# Mutating a nanobody against an XRE family transcriptional regulator

The starting design is a nanobody (VHH) that lies against a helix and a neighbouring loop of its target, an XRE family transcriptional regulator from Bacteroidota, possibly represented by a single domain. All structures and binding outcomes here are computer predictions, not measurements.

Target sequence: MDEIYKTKAIFRIEYELIFNIKGLRGERGWSQEVLSGKMGLAENFVGKCESLDQPEKYNLRHLGILKKVFGLKSLDDFFPNGIPKDEQIVIHYKKYLRKRLTGLIRN

Starting nanobody: QVQLQESGGGLVQAGGSLRLSCAASGRDFRFLANGWFRQAPGKEREFVAAVAYPSKKTYYADSVKGRFTISRDNAKNTVFLQMNSLKPEDTAVYYCAGNLTGSGLTDPEKYDYWGKGTQVTVSS

Predicted complex (target, then binder):
Amino acid sequence: MDEIYKTKAIFRIEYELIFNIKGLRGERGWSQEVLSGKMGLAENFVGKCESLDQPEKYNLRHLGILKKVFGLKSLDDFFPNGIPKDEQIVIHYKKYLRKRLTGLIRN
Amino acid sequence: QVQLQESGGGLVQAGGSLRLSCAASGRDFRFLANGWFRQAPGKEREFVAAVAYPSKKTYYADSVKGRFTISRDNAKNTVFLQMNSLKPEDTAVYYCAGNLTGSGLTDPEKYDYWGKGTQVTVSS
């Protein structure tokens, strides 16, 4: 399996929101696909938001949907430790590339 | 990678109190659900207490309800277990654990990170 090391600059609040929503779905035992379906979106939407190599992010409309889906009382429930410092952070991650032969799948 | 280290174990008389600490280090420790488990000689590791993330909901084994309190101090990257009204049957090695998925908090097989354990001995 080939791998590439990548970096991504992301605002701390966006990074924390991703993990906080992941935690909320985890507490309910929901897969990424289940949560995407509950949001009324494509089945891969949540997976793309949780992926560091995809551009998809949660926006204000999505938070309104998620508040209802999770049964939250307030938007503050997305940030149990308060609003984080306004700053960018750099995330280092690995990306694995999948190779395929023409007409055959070897892996 | 998260590393967990317990401290605060020791010998205490029945009816006494101890406070266990679990220091966490590494990336993403802020997003863990945390649990405490214990294992007495010849017994299976059993659930004691957990705190969920992000809801912070707490869970306790029936045997410790009302006597033990789990808490987390994110500023200190530390999870605590306050143990009051200790009984000889609380004698065990106590383990701190971290769970990234957020589900199955009473199941030790669902935890991703484990400390090395700290001995608690309660004498009669």
């Amino acid at each position: 399996m080939d791998e590439i090391y990548k970096t991504k600059a992301i605002f701390r609040i966006e990074y924390e929101l991703i993990f906080n929503i992941k935690g909320l779905r985890g507490e309910r035992g929901w897969s990424q696909e289940v949560l995407s379906g509950k949001m009324g979106l494509a089945e891969n939407f949540v997976g793309k938001c949780e992926s560091l190599d995809q551009p998809e992010k949660y926006n204000l409309r999505h938070l309104g949907i998620l508040k209802k889906v999770f049964g939250l009382k307030s938007l503050d429930d997305f940030f149990p430790n308060g609003i984080p410092k306004d700053e960018q952070i750099v995330i280092h991650y690995k990306k694995y590339l999948r190779k395929r032969l023409t007409g055959l799948i070897r892996n | 990678q998260v590393q967990l280290q317990e401290s605060g174990g020791g010998l205490v008389q029945a009816g006494g109190s101890l406070r266990l600490s679990c220091a966490a280090s590494g990336r993403d420790f802020r997003f863990l659900a945390n649990g405490w488990f214990r294992q007495a000689p010849g017994k299976e590791r059993e659930f004691v207490a957990a705190v969920a993330y992000p809801s912070k909901k707490t869970y306790y084994a029936d045997s410790v309800k009302g006597r033990f309190t789990i808490s987390r101090d994110n500023a200190k990257n530390t999870v605590f277990l306050q143990m009051n009204s200790l009984k000889p049957e609380d004698t065990a090695v106590y383990y701190c654990a971290g769970n990234l998925t957020g589900s199955g908090l009473t199941d030790p097989e669902k935890y991703d990170y484990w400390g090395k354990g700290t001995q608690v001995t309660v004498s009669s």

Residues are numbered sequentially along each chain, not by an antibody scheme. In the nanobody's CDR1, D28 hydrogen-bonds to target Y15, F31 rests against target Y15, E16 and F19, and R30 sits near the like charge of target R12. In CDR2, Y53 lies against target N20 and P80 and hydrogen-bonds to N20, while P54 covers target G23, L24 and P80. Binder S55 hydrogen-bonds to target E27, and binder K56 and framework N74 do so to target N81.

Each candidate is made from, and compared with, the parent sequence, meaning the best design so far. All mutations are in the nanobody.

## A52→N

With A52→N in CDR2, predicted binding is greatly reduced. The alanine only grazes target E27, and with asparagine the nanobody cannot be placed reliably. A larger polar side chain may not fit so near the glutamate. A52 stays.

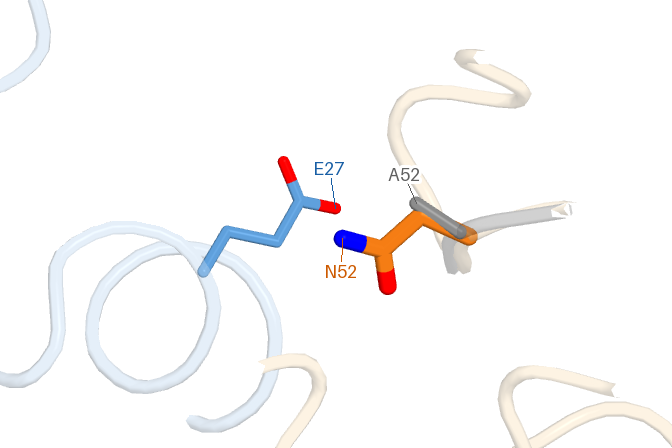
A52→N near target E27, overlaid on the earlier pose, with the old side chain gray, the new one orange and target residues blue. Only one of the repeated predictions is pictured each time, with dashes for its possible hydrogen bonds; the discussion ignores those that don't recur across predictions.

## Y53→N

Y53→N, also in CDR2, leaves predicted binding essentially unchanged. The tyrosine's contacts with target N20 and P80 give way to an asparagine resting against F19. The nanobody adopts a different pose, so this does not show that the two side chains do the same job. The parent sequence keeps Y53.

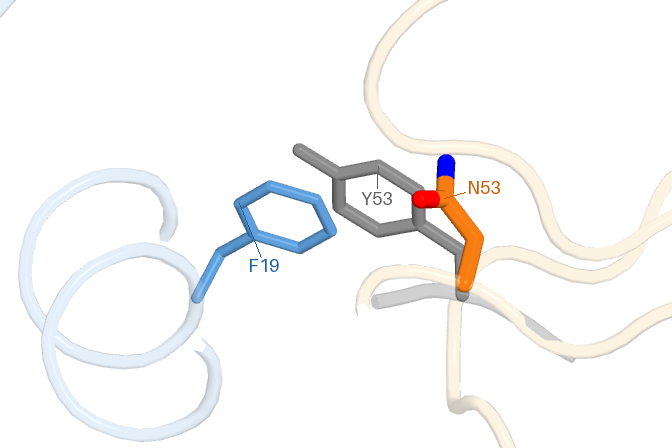
Y53→N beside target F19, with the old binder overlaid on the new pose.

## D28→S and S103→V

Pairing D28→S in CDR1 with S103→V in CDR3 sharply reduces predicted binding. In the parent, D28 hydrogen-bonds to target Y15 and S103 brushes G26; the candidate has no dependable placement. Branched valine might crowd the helix, but the two effects cannot be separated. Neither mutation is kept.

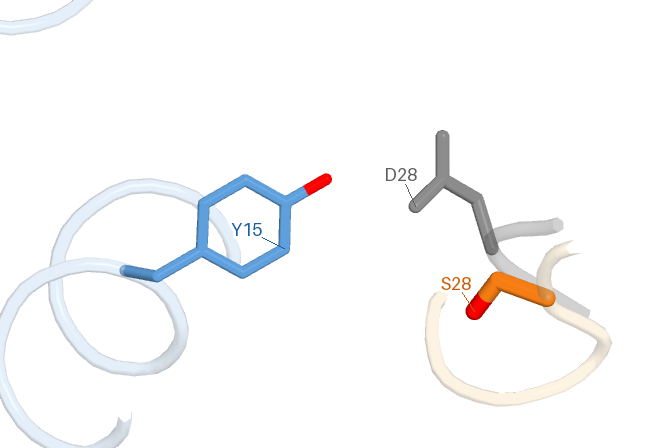
D28→S near target Y15, overlaid on the earlier pose.

## L32→N and L100→D

Predicted binding is improved by L32→N in CDR1 together with L100→D in CDR3. Neither leucine has a lasting contact with the target. N32 now lies against target F19 and G23, and D100 comes lightly against K22, whose charge is complementary.

The surrounding contacts shift too. Binder R30 meets F19, Y53 hydrogen-bonds to N81, and S103 hydrogen-bonds to the backbone of G26. Meanwhile D28 loses its bond to target Y15, and F31 leaves Y15 and E16. The smaller polar residues may let the loops settle closer to the middle of the helix, though neither can be credited alone. This candidate becomes the parent sequence.

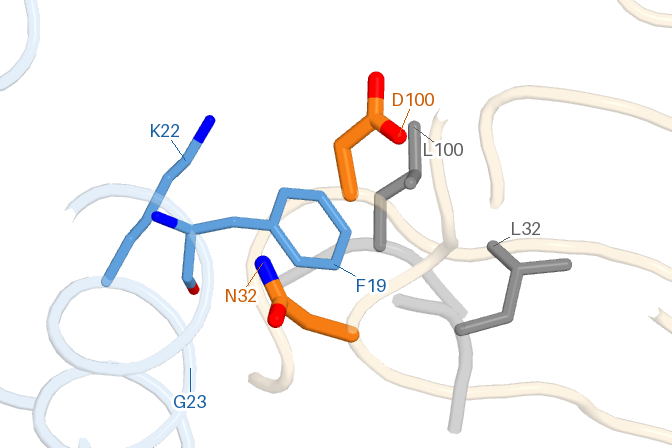
L32→N and L100→D with target F19, K22 and G23.

## R30→K and N32→R

The CDR1 pair R30→K and N32→R leaves predicted binding much reduced. In the parent, R30 touches target F19 and forms a salt bridge with E16, while N32 fits against F19 and G23. No convincing complex emerges for the candidate. Lysine preserves the charge at 30, whereas arginine adds charge and length at 32, so crowding there is plausible but unproven. Both are discarded.

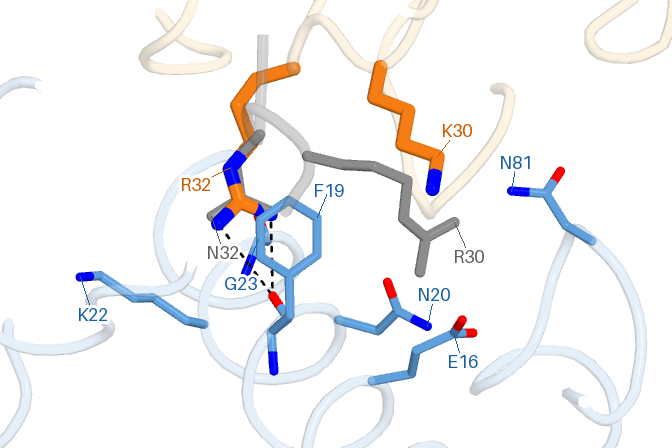
N32→R and R30→K amid target E16, F19, N20, K22, G23 and N81.

## R30→I and S55→K

When R30→I in CDR1 accompanies S55→K in CDR2, predicted binding is strongly reduced. Isoleucine cannot reproduce the salt bridge to target E16, and lysine removes a short hydroxyl side chain from a residue that hydrogen-bonds to E27. Although lysine complements glutamate in charge, it may be too long here. The nanobody's position becomes uncertain, the blame cannot be divided, and the parent stands.

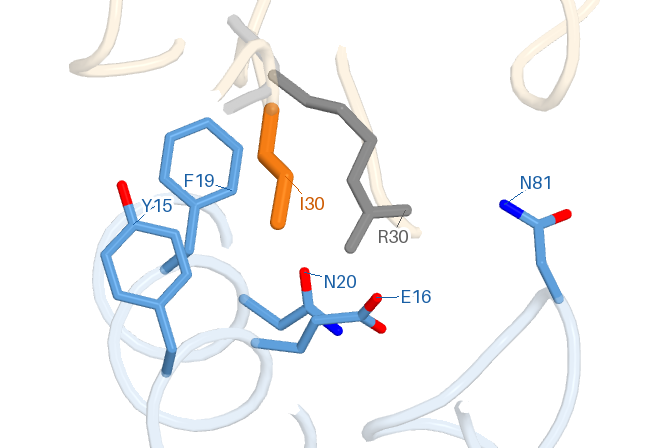
R30→I overlaid on the earlier pose, near target Y15, E16, F19, N20 and N81.

## A52→R

A52→R greatly reduces predicted binding. The CDR2 alanine now sits directly against target E27, and arginine yields no reliable arrangement despite its opposite charge. Together with the asparagine result, this suggests that space matters more than charge at position 52. Alanine is retained.

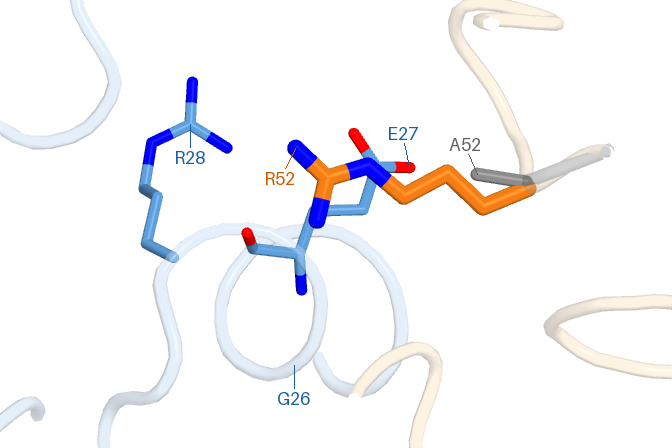
A52→R overlaid on the earlier pose, beside target G26, E27 and R28.

## D28→P and S103→A

With D28→P in CDR1 and S103→A in CDR3, predicted binding is improved. Position 28 makes no persistent contact before or after. At 103, serine's hydrogen bond to the backbone of target G26 is replaced by alanine nestling against that residue. Elsewhere, binder N32 gains a hydrogen bond to the F19 backbone and K56 gains one to N81, while S55 loses its backbone bond to E27.

Glycine leaves a helix surface exposed, which may suit a methyl group, and proline may stiffen CDR1. Their separate contributions are unknown, and both enter the parent sequence.

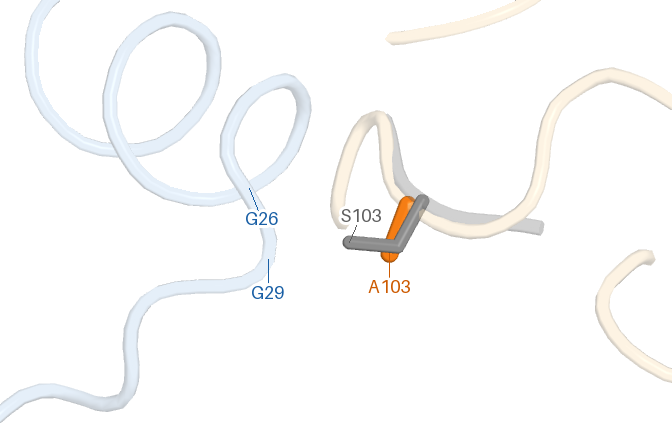
S103→A next to target G26 and G29.

## D100→T and G102→D

Combining D100→T and G102→D in CDR3 reduces predicted binding severely. The parent's D100 lightly touches target K22, and G102 forms a backbone-to-backbone hydrogen bond with E27. The candidate finds no clear resting place. Aspartate at 102 would add bulk and negative charge beside a glutamate, although losing the charge at 100 could also matter. The pair is dropped.

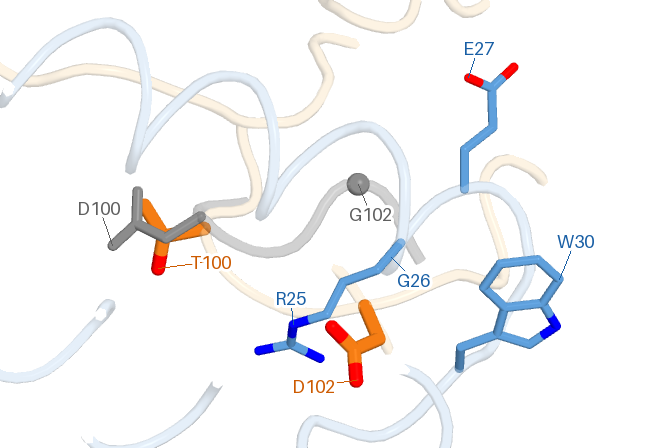
G102→D and D100→T overlaid on the earlier pose, with target R25, G26, E27 and W30.

## P54→V

The single CDR2 mutation P54→V improves predicted binding. Proline contacts target N20, G23, L24 and P80, and valine keeps all but G23. Binder Y53 and N74 come to rest against N81, while K56 loses its hydrogen bond there. Valine may fit the nonpolar patch formed by L24 and P80 better, or free the loop from proline's backbone constraint. V54 is carried forward.

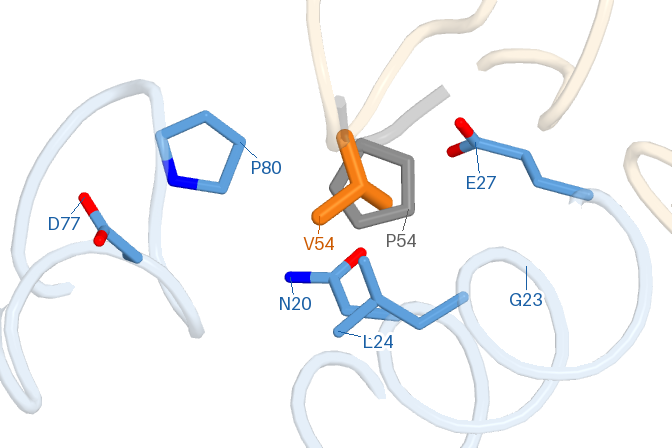
P54→V among target N20, G23, L24, E27, D77 and P80.

## D112→I

Predicted binding is about unchanged after D112→I in CDR3. Neither aspartate nor isoleucine engages the target consistently, so the added hydrophobic surface apparently has no partner. D112 remains.

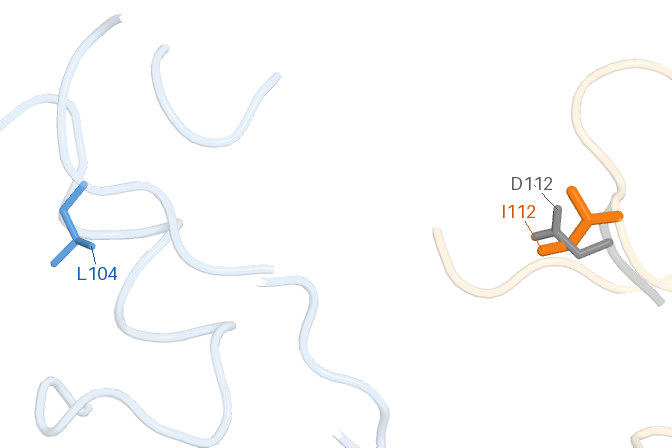
D112→I shown with target L104.

## D112→N

D112→N likewise leaves predicted binding practically unchanged. Asparagine removes the charge while preserving the shape, and it too stays clear of the interface. The position appears tolerant, and the parent sequence is kept.

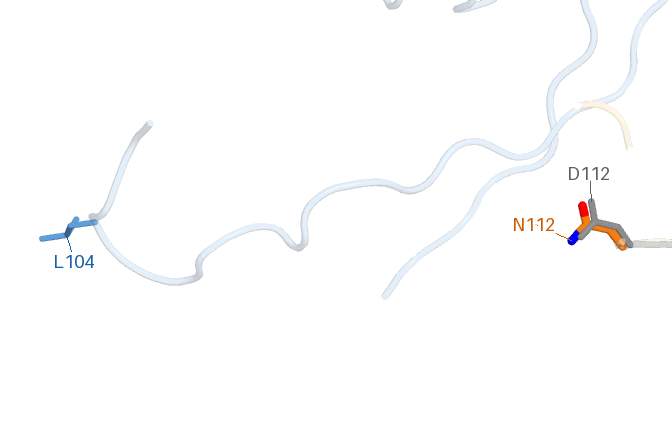
D112→N shown with target L104.

## V54→L and G102→E

For V54→L in CDR2 with G102→E in CDR3, predicted binding is greatly reduced. In the parent, V54 fits against target N20, L24 and P80, and G102 skims G23, G26 and E27. The candidate cannot be positioned with confidence. Leucine may overfill its patch, and glutamate may crowd the helix or repel E27. Both acidic replacements of G102 fare badly, but each comes with another mutation. Neither change is adopted.

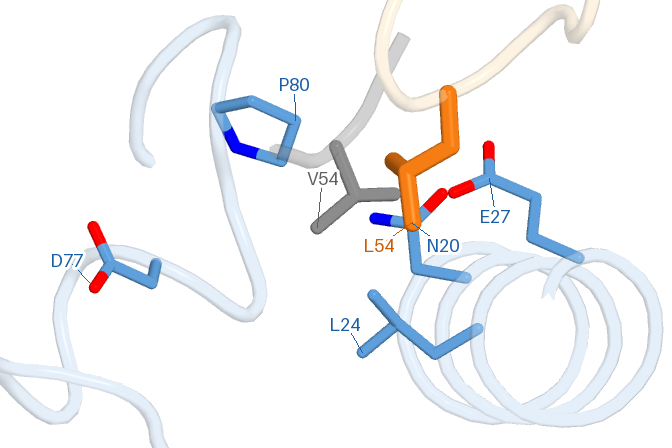
V54→L among target N20, L24, E27, D77 and P80.

## R30→A

R30→A in CDR1 gives improved predicted binding. By now the arginine has no salt bridge to target E16 and only grazes F19, as alanine does. Binder Y53 loses its contacts with target N81, and N74 loses its hydrogen bond there. These changes do not explain the gain, though shedding a long, little-used side chain may help. A30 joins the parent sequence.

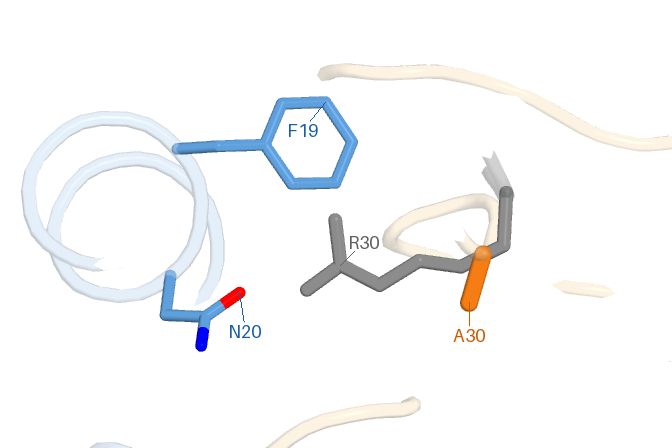
R30→A near target F19 and N20.

## A30→E and K57→M

Introducing A30→E in CDR1 and K57→M in CDR2 reduces predicted binding. E30 trades alanine's faint contact with target F19 for a hydrogen bond to N81, while M57 loses lysine's light touch on E27. Removing a positive charge near E27, or adding a negative one at 30, may outweigh the new bond. The parent is retained.

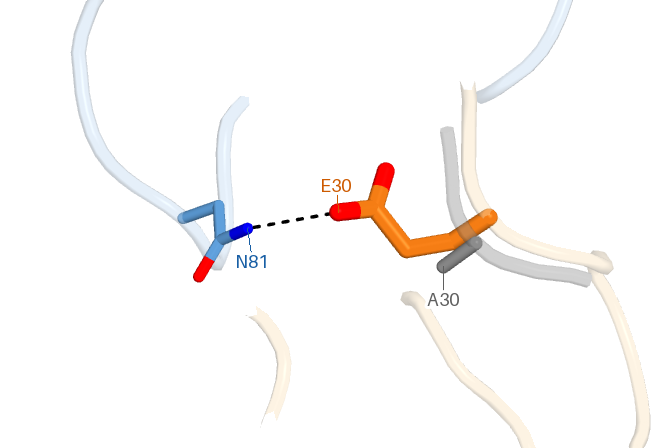
A30→E beside target N81.

## A103→P

With A103→P in CDR3, predicted binding is markedly reduced. The residue's contact moves from target G26 to G29, and E27 loses its hydrogen bonds to binder Y59 and the backbone of G102. Proline's ring probably reshapes the loop and displaces its neighbour. A103 stays.

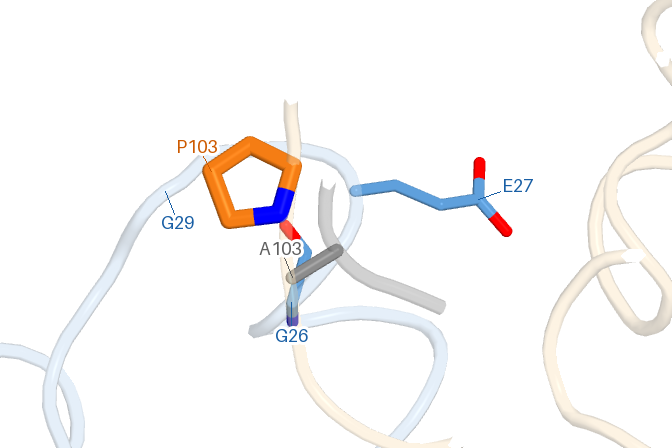
A103→P with target G26, E27 and G29.

## The resulting design

The best design carries D28→P, R30→A, L32→N, P54→V, L100→D and S103→A. Its predicted binding is greatly improved over the start, and its interface is modelled with confidence.

Final nanobody: QVQLQESGGGLVQAGGSLRLSCAASGRPFAFNANGWFRQAPGKEREFVAAVAYVSKKTYYADSVKGRFTISRDNAKNTVFLQMNSLKPEDTAVYYCAGNDTGAGLTDPEKYDYWGKGTQVTVSS

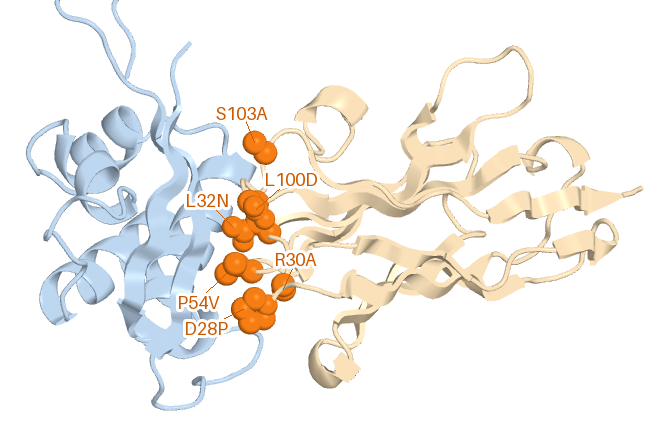
The final complex, with the target pale blue, the binder pale orange and side chains that differ from the start as orange spheres.

## What the target wants from a binder

The predictions favor close contact along the helix spanning target R12 to E27. At one end, the backbone of binder P28 hydrogen-bonds to R12, and aromatic F29 lies against Y15 and F19. Binder N32 and D100 also meet F19, with N32 hydrogen-bonding to its backbone. At the other end, target E27 is held by the hydroxyl-bearing S55 and Y59 and the backbone of G102. Between the helix and the loop, a compact hydrophobic V54 covers target N20, L24 and P80, while binder Y53 and K56 flank P80 and N74 touches N81.

Small residues are favored at binder positions 30, 52 and 103, and probably 102, while position 112 offers little. The clearest things to avoid are larger polar side chains at 52 and proline at 103. On the weaker evidence of paired mutations, the predictions also disfavor long basic residues at 32 and 55 and acids at 102.